A tyrosine on a loop, within a patch rich in leucines, is the landmark of this site on a bacterial methylated-DNA--protein-cysteine methyltransferase, a DNA repair protein. The binder is a 65-residue miniprotein. All structures and binding outcomes here come from computation, not measurement.

Target: MNNKLTSYYSSFNLSGIGFTIISSTAGIKNIVMNNSDINIRNSIRLRPDDPYLYDIRTQLKEYFSGGRKVFDLPLDLQGADFQLKVWRELLKIPYGETITYKELAKRLGDPKCIRAAAKANGANPIPIIVPCHRVIGSDGSLTGYAGGLEIKEKLLVLEGSRTSNLFVSASHL

Starting binder: QEEEELENKGVDVESKEEVDIEELVKMSEEEVVKLLREKGYSPRQIKWALKPVRYLKEERKEEEQ

A model of the two together, with the target as the first chain:
Amino acid sequence: MNNKLTSYYSSFNLSGIGFTIISSTAGIKNIVMNNSDINIRNSIRLRPDDPYLYDIRTQLKEYFSGGRKVFDLPLDLQGADFQLKVWRELLKIPYGETITYKELAKRLGDPKCIRAAAKANGANPIPIIVPCHRVIGSDGSLTGYAGGLEIKEKLLVLEGSRTSNLFVSASHL
Amino acid sequence: QEEEELENKGVDVESKEEVDIEELVKMSEEEVVKLLREKGYSPRQIKWALKPVRYLKEERKEEEQ
Repeated sequence: MNNKLTSYYSSFNLSGIGFTIISSTAGIKNIVMNNSDINIRNSIRLRPDDPYLYDIRTQLKEYFSGGRKVFDLPLDLQGADFQLKVWRELLKIPYGETITYKELAKRLGDPKCIRAAAKANGANPIPIIVPCHRVIGSDGSLTGYAGGLEIKEKLLVLEGSRTSNLFVSASHL
Repeated sequence: QEEEELENKGVDVESKEEVDIEELVKMSEEEVVKLLREKGYSPRQIKWALKPVRYLKEERKEEEQ
């Protein structure tokens, strides 16, 4: 007997990215990019015509067209206390700007937590809206991203914080 | 002044206790609002939650015809 009907999800393609959006009654829980083997086996109710998932699809479309710089959506961020602290700091990074992992650790109040902050940044359940892509290495390296470095580069170029180039593509060789 | 600016950012939500939507559909809207307030939902989160609850109530009402 399944007694948990706590989440909805919807899948769609936008800007060459396959999205799956998972939401609870409190807000958006997860954005998953380009992953057909997602962990939604738990009792998740499917509502393809649910009007509130329409709002996030619309805002993402506006974002990828270059017309939206700030999202206006409720989030249900779930994680350990330290993870939540990191993700809240990410929300403060403006569109079109980046910081380093070292600066992120400094903003958290502990310059020695760089590795822990980077791990939490990479564990971000709601990429794009919680802008983990805006944190980069001190040498300008992208280092990692849910959905891959190509998507991270695309987001930074879209936001104007990085120039389009073949450098990232060459590094895959 | 700074807190008002943070309220206008549009995103930033703490984790909330999971709620079974099927149980909410069985309740009146007043009961749903009261329950979600007790669980720490903001007014915006309550508005978000009521959309699927109202949708499901309407869907089931039509099926009972």

That landmark is the target's Tyr52, met at the outset by Trp48, Lys51 and Pro52 on the binder's fourth helix. Each mutant is built on the incumbent, the best design so far, and compared with it.

## Mutant 1: W48K

W48K is predicted to be severely damaging. The binder's Trp48 hydrogen-bonds to the target's Ser23 and lies against Gly27, Tyr52, Leu73 and Pro74. With lysine, no reliable complex emerges, probably because a thin, charged chain cannot substitute for a broad ring in largely nonpolar surroundings.

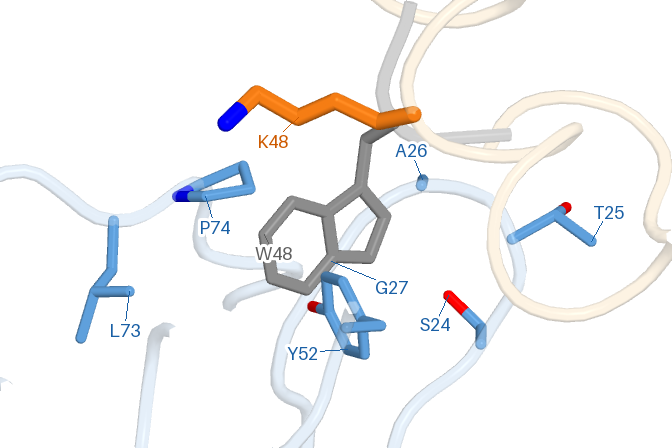
W48K (old side chain gray, new orange) beside the target's Gly27, Tyr52, Leu73 and Pro74 (blue). Each close-up shows one of several predicted models, with close polar atoms joined by dashes; the discussion ignores those that don't recur across predictions.

## Mutant 2: D12S+K16L

By the model, D12S+K16L is far more likely to bind, and it becomes the incumbent. The local contacts explain little: position 12 only grazes the target's Leu75 before and after, and Leu16 touches the target's Ala26 less than lysine did. Elsewhere, the binder's Glu2 gains a salt bridge to Lys92, while Trp48 loses its bond to Ser23. Shedding two charges may let the loop settle differently, but neither replacement can be credited yet.

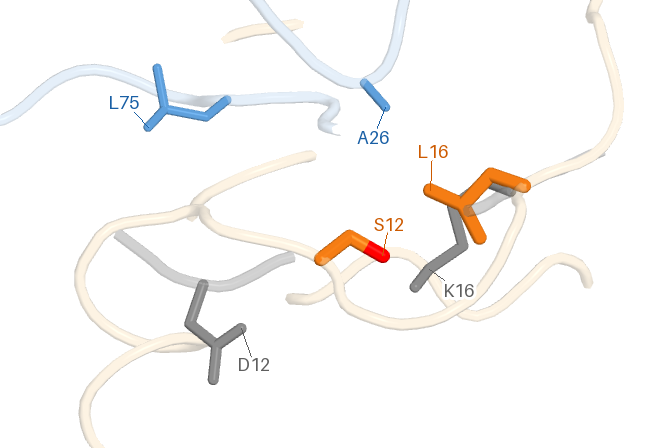
D12S+K16L near the target's Ala26 and Leu75, with the old binder laid onto the new pose.

## Mutant 3: P52G

P52G is predicted to be advantageous and is carried forward. The binder's Pro52 rested on the target's Tyr8 and Tyr52; glycine trades that for a backbone hydrogen bond to Tyr8. Removing the proline ring frees an amide and may allow a closer approach. Farther off, the binder's Ser12 gains hydrogen bonds to the target backbone at Leu75 and Leu77.

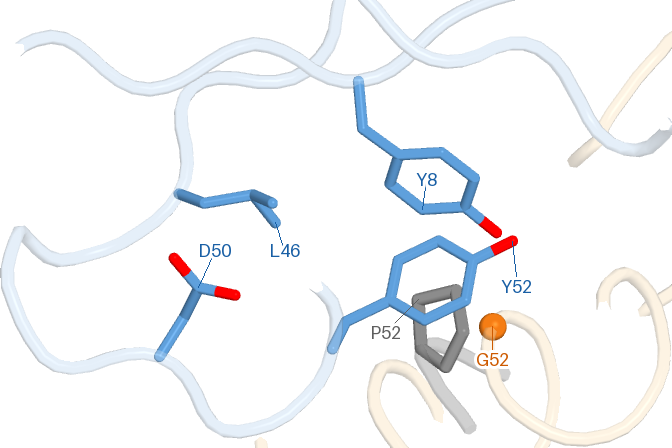
P52G with the target's Tyr8, Leu46, Asp50 and Tyr52.

## Mutant 4: W48K

On the new incumbent, W48K is far less likely to bind, by the model. Trp48 now hydrogen-bonds to the target's Ser23 and Tyr52, and its neighbors include Ile28 and Leu53. Lysine again leaves the binder without a credible placement, so the earlier gains apparently cannot make up for the ring.

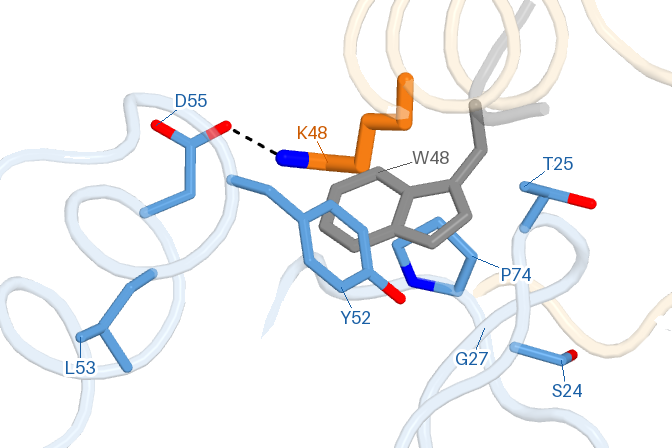
W48K among the target's Gly27, Tyr52, Leu53 and Pro74.

## Mutant 5: K51M

The prediction for K51M is heavy damage. Methionine keeps the binder's contact with the target's Tyr52 but cannot reproduce the lysine's salt bridge to Asp55, and Ser12 also loses its hydrogen bonds. The position seems to need both parts of lysine: the hydrocarbon stem and the charged tip.

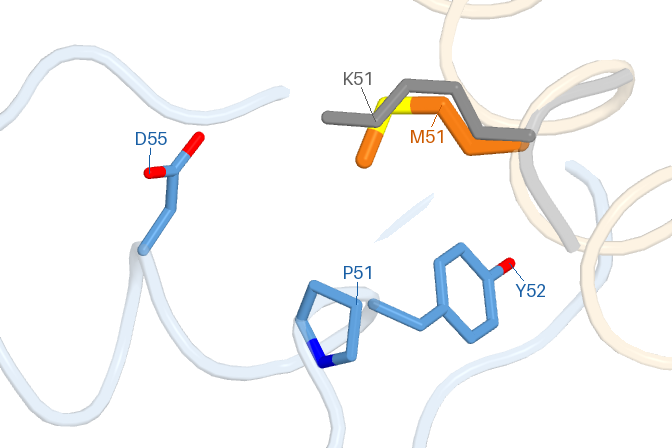
K51M beside the target's Pro51, Tyr52 and Asp55.

## Mutant 6: V13L+E30S

V13L+E30S is predicted to be tolerated, without displacing the incumbent. Binder residue 13 bonds to the target's Arg88 through its backbone, which leucine does as well as valine. Residue 30 has no lasting target contact in either form.

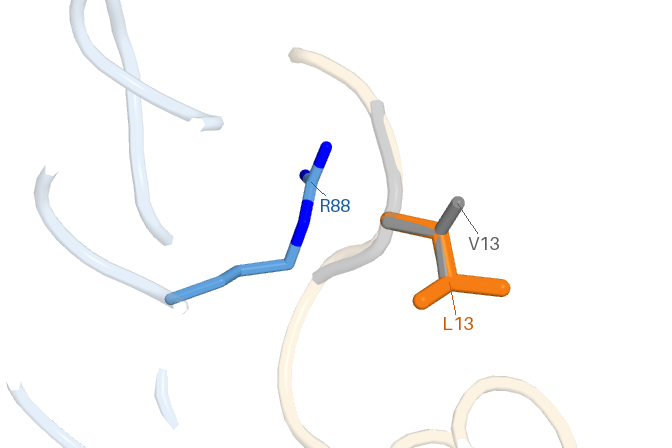
V13L next to the target's Arg88.

## Mutant 7: G10W

The model makes G10W less likely to bind. The binder's Gly10 shares a main-chain hydrogen bond with the target's Leu75; tryptophan gives this up and reaches Leu91. The binder also loses Ser12's main-chain bond to Leu75 and Glu2's salt bridge. The bulky ring probably disturbs a loop shape that glycine permits.

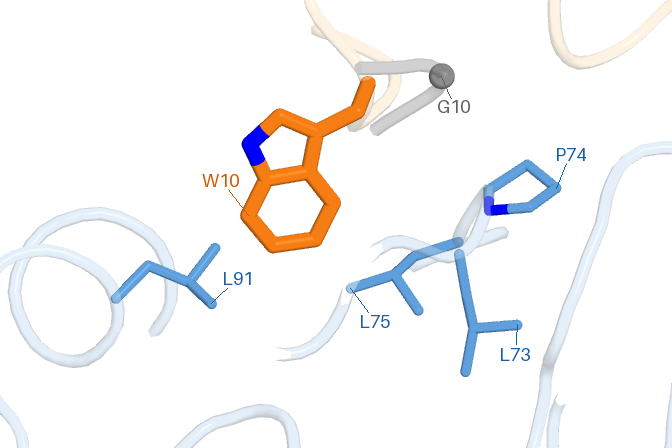
G10W near the target's Leu73, Pro74, Leu75 and Leu91.

## Mutant 8: L24V+Y41E

L24V+Y41E is predicted to be very damaging, with no dependable pose. In the incumbent, Leu24 and Tyr41 both lean on the target's Thr25, and Tyr41 also hydrogen-bonds to it and covers Ala26. Valine shortens one side chain while glutamate puts charge in place of a ring; either could be responsible.

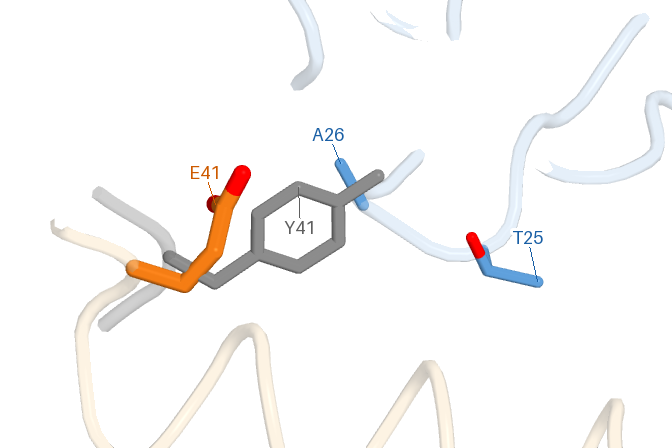
Y41E at the target's Thr25 and Ala26.

## Mutant 9: E14Y+R60L

With E14Y+R60L, the predicted likelihood of binding is about unchanged, and the incumbent stays. Binder residue 14 only brushes the target's Leu77 and Leu84, whether glutamate or tyrosine, and residue 60 makes no consistent contact. The added nonpolar surface apparently finds little to cover.

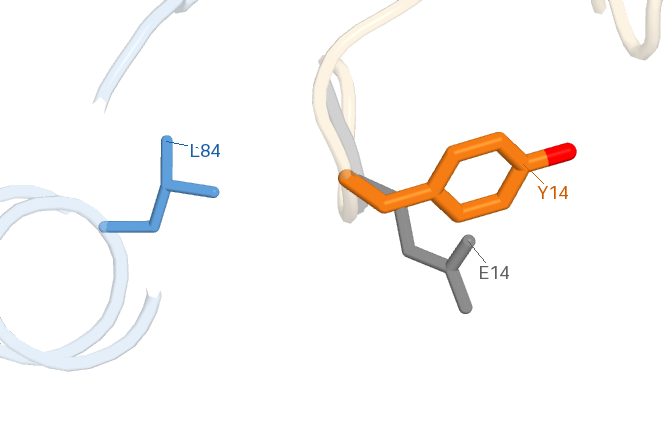
E14Y near the target's Leu84.

## Mutant 10: S15D

S15D is less likely to bind, by the model. The binder's Ser15 touches the target's Gln78 and hydrogen-bonds to the backbone of Gly79. Aspartate keeps only the first contact, perhaps because it cannot donate a hydrogen bond as a hydroxyl can. Ser12's side-chain bonds to Leu75 and Leu77 disappear too.

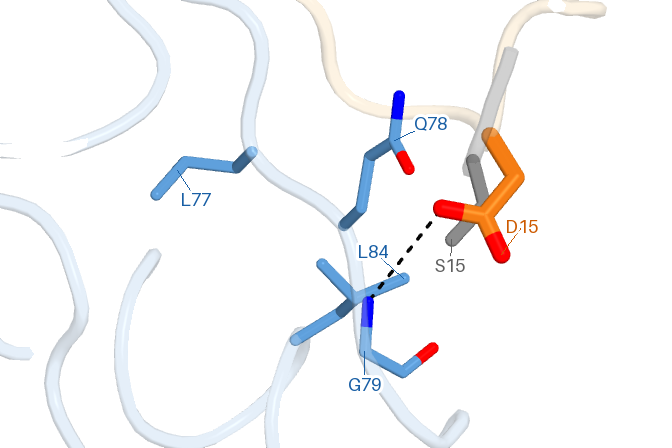
S15D alongside the target's Leu77, Gln78, Gly79 and Leu84.

## Mutant 11: E18G+G52A

Severe damage is predicted for E18G+G52A, and no convincing complex forms. The binder's Glu18 lay against the target's Thr6, and Gly52 bonded to Tyr8. Glycine at 18 may slacken the loop, or alanine may crowd position 52, although the larger proline did allow a pose there. The two effects cannot be separated.

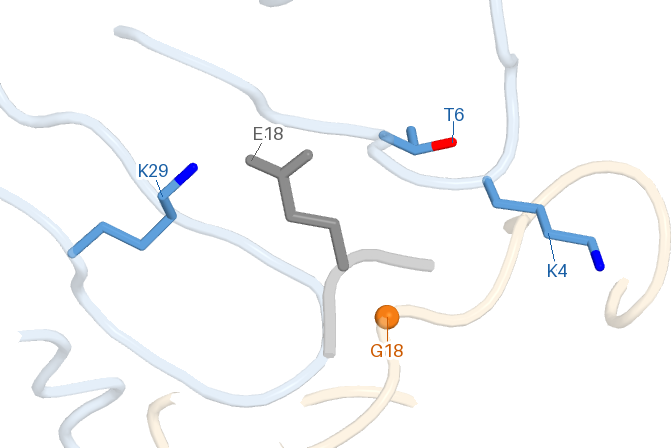
E18G near the target's Lys4, Thr6 and Lys29.

## Mutant 12: L16M+Y41M

L16M+Y41M is predicted to be damaging. Met16 loses the backbone bond that Leu16 made to the target's Gln78. Met41 still covers the target's Ala26 but, lacking tyrosine's ring and hydroxyl, lets go of Thr25. The binder's Ser12 loses its side-chain bonds as well, so the blame cannot be assigned to one position.

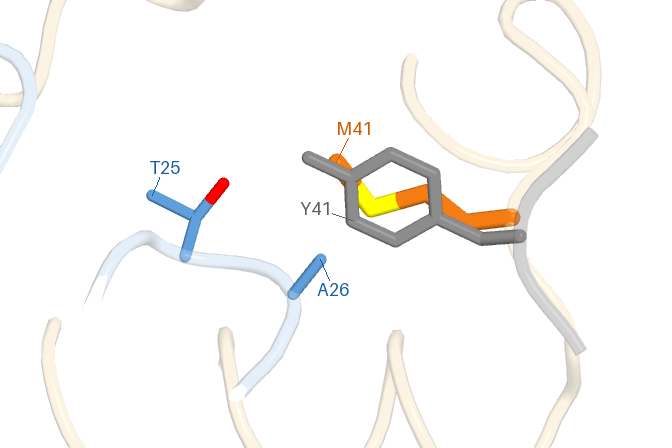
Y41M beside the target's Thr25 and Ala26.

## Mutant 13: V13L+W48K

The model finds V13L+W48K much less likely to bind. With no trustworthy pose, neither Val13's backbone bond to the target's Arg88 nor Trp48's contacts around Tyr52 can be traced. W48K is the probable cause, since it does the same alone, whereas V13L was tolerated alongside E30S.

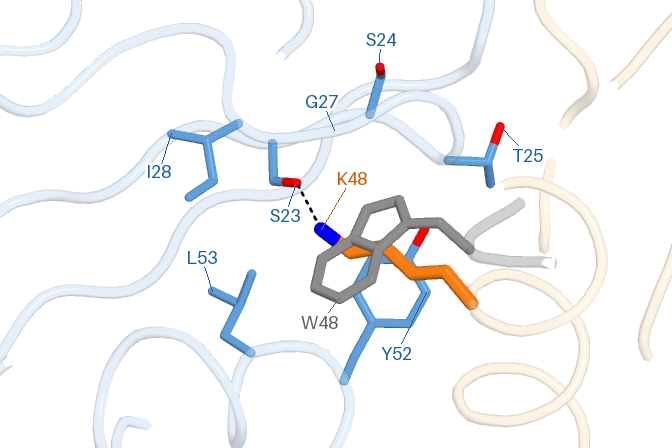
W48K among the target's Ser23, Gly27, Ile28, Tyr52 and Leu53.

## Mutant 14: V11A+E59D

Conservative as it looks, V11A+E59D is predicted to be highly damaging. Ala11 still touches the target's Leu75, and Asp59 keeps the salt bridge to Arg47, so these contacts do not explain the drop. Shorter side chains may shift the binder, which loses Glu2's salt bridge, Leu6's contact with Arg88 and Ser12's main-chain bond to Leu75.

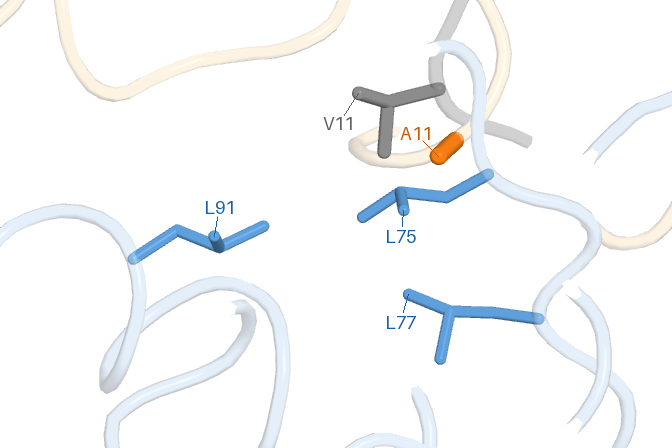
V11A near the target's Leu75, Leu77 and Leu91.

## Mutant 15: R44Y+A49Q

R44Y+A49Q is far less likely to bind, by the model, and yields no reliable pose. The binder's Arg44 forms a salt bridge and a hydrogen bond with the target's Asp72, while Ala49 sits close enough to Thr25 for a main-chain bond. Tyrosine removes the charge and glutamine may not fit; either could suffice.

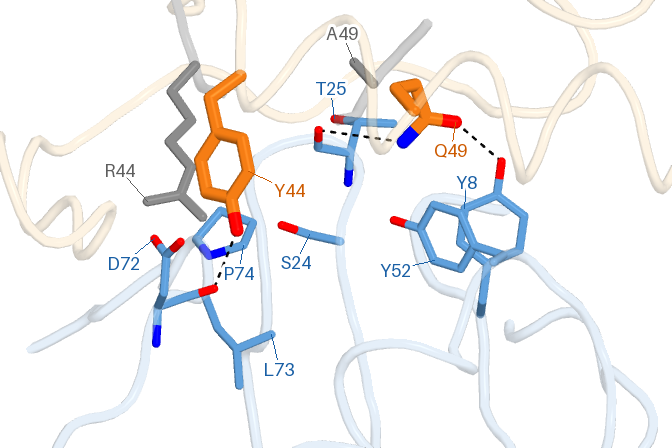
R44Y+A49Q with the target's Thr25, Asp72, Leu73 and Pro74.

## Mutant 16: S12D

Restoring the original aspartate with S12D is predicted to do great damage. The binder's Ser12 bonds to the target backbone at Leu75 and Leu77 and nestles against Asp76; aspartate merely skims Leu75. It lacks the hydroxyl donor and may be repelled by Asp76. This isolates position 12 and suggests that serine contributed to the gain in mutant 2.

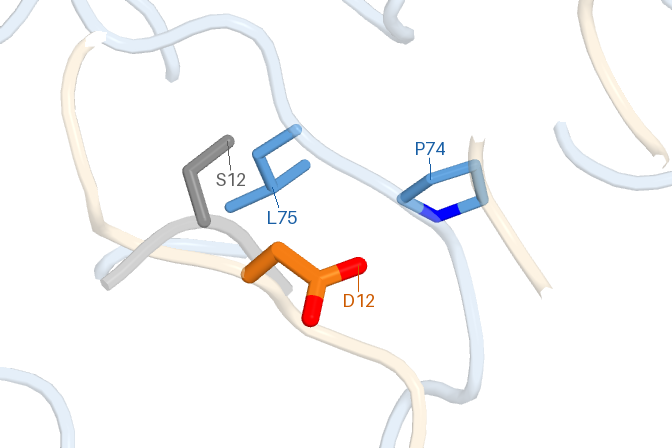
S12D near the target's Pro74 and Leu75, with the old binder laid onto the new pose.

## The resulting design

The best design overall is mutant 3, carrying D12S+K16L+P52G. By the model, it is far more likely to bind than the start, and its interface is confidently predicted.

Final binder: QEEEELENKGVSVESLEEVDIEELVKMSEEEVVKLLREKGYSPRQIKWALKGVRYLKEERKEEEQ

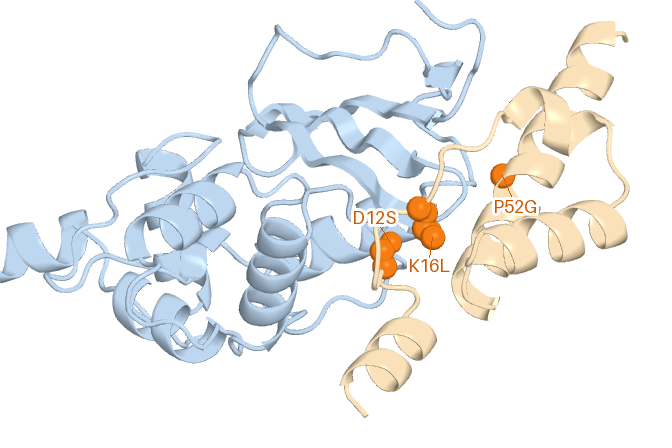
The whole final complex, target pale blue and binder pale orange, with side chains that differ from the start as orange spheres.

## What the target asks of a binder

The predictions favor tryptophan at binder position 48, against the target's Tyr52 and its nonpolar neighbors, with lysine at 51 to reach Asp55 and glycine rather than proline at 52. Along the target's Leu75 to Gly79, they favor small, uncharged loop residues that bond to its backbone: glycine at 10 and serine at 12 and 15.

Evidence from paired replacements is less certain, but supports keeping the binder's Tyr41, Leu24 and Ala49 around the target's Thr25, Arg44 opposite Asp72, and Val11, Leu16, Glu18 and Glu59. Binder positions 13, 14, 30 and 60 appear permissive. The changes to avoid, by the model, are lysine at 48, loss of the charge at 51, bulk at 10 and aspartate at 12 or 15.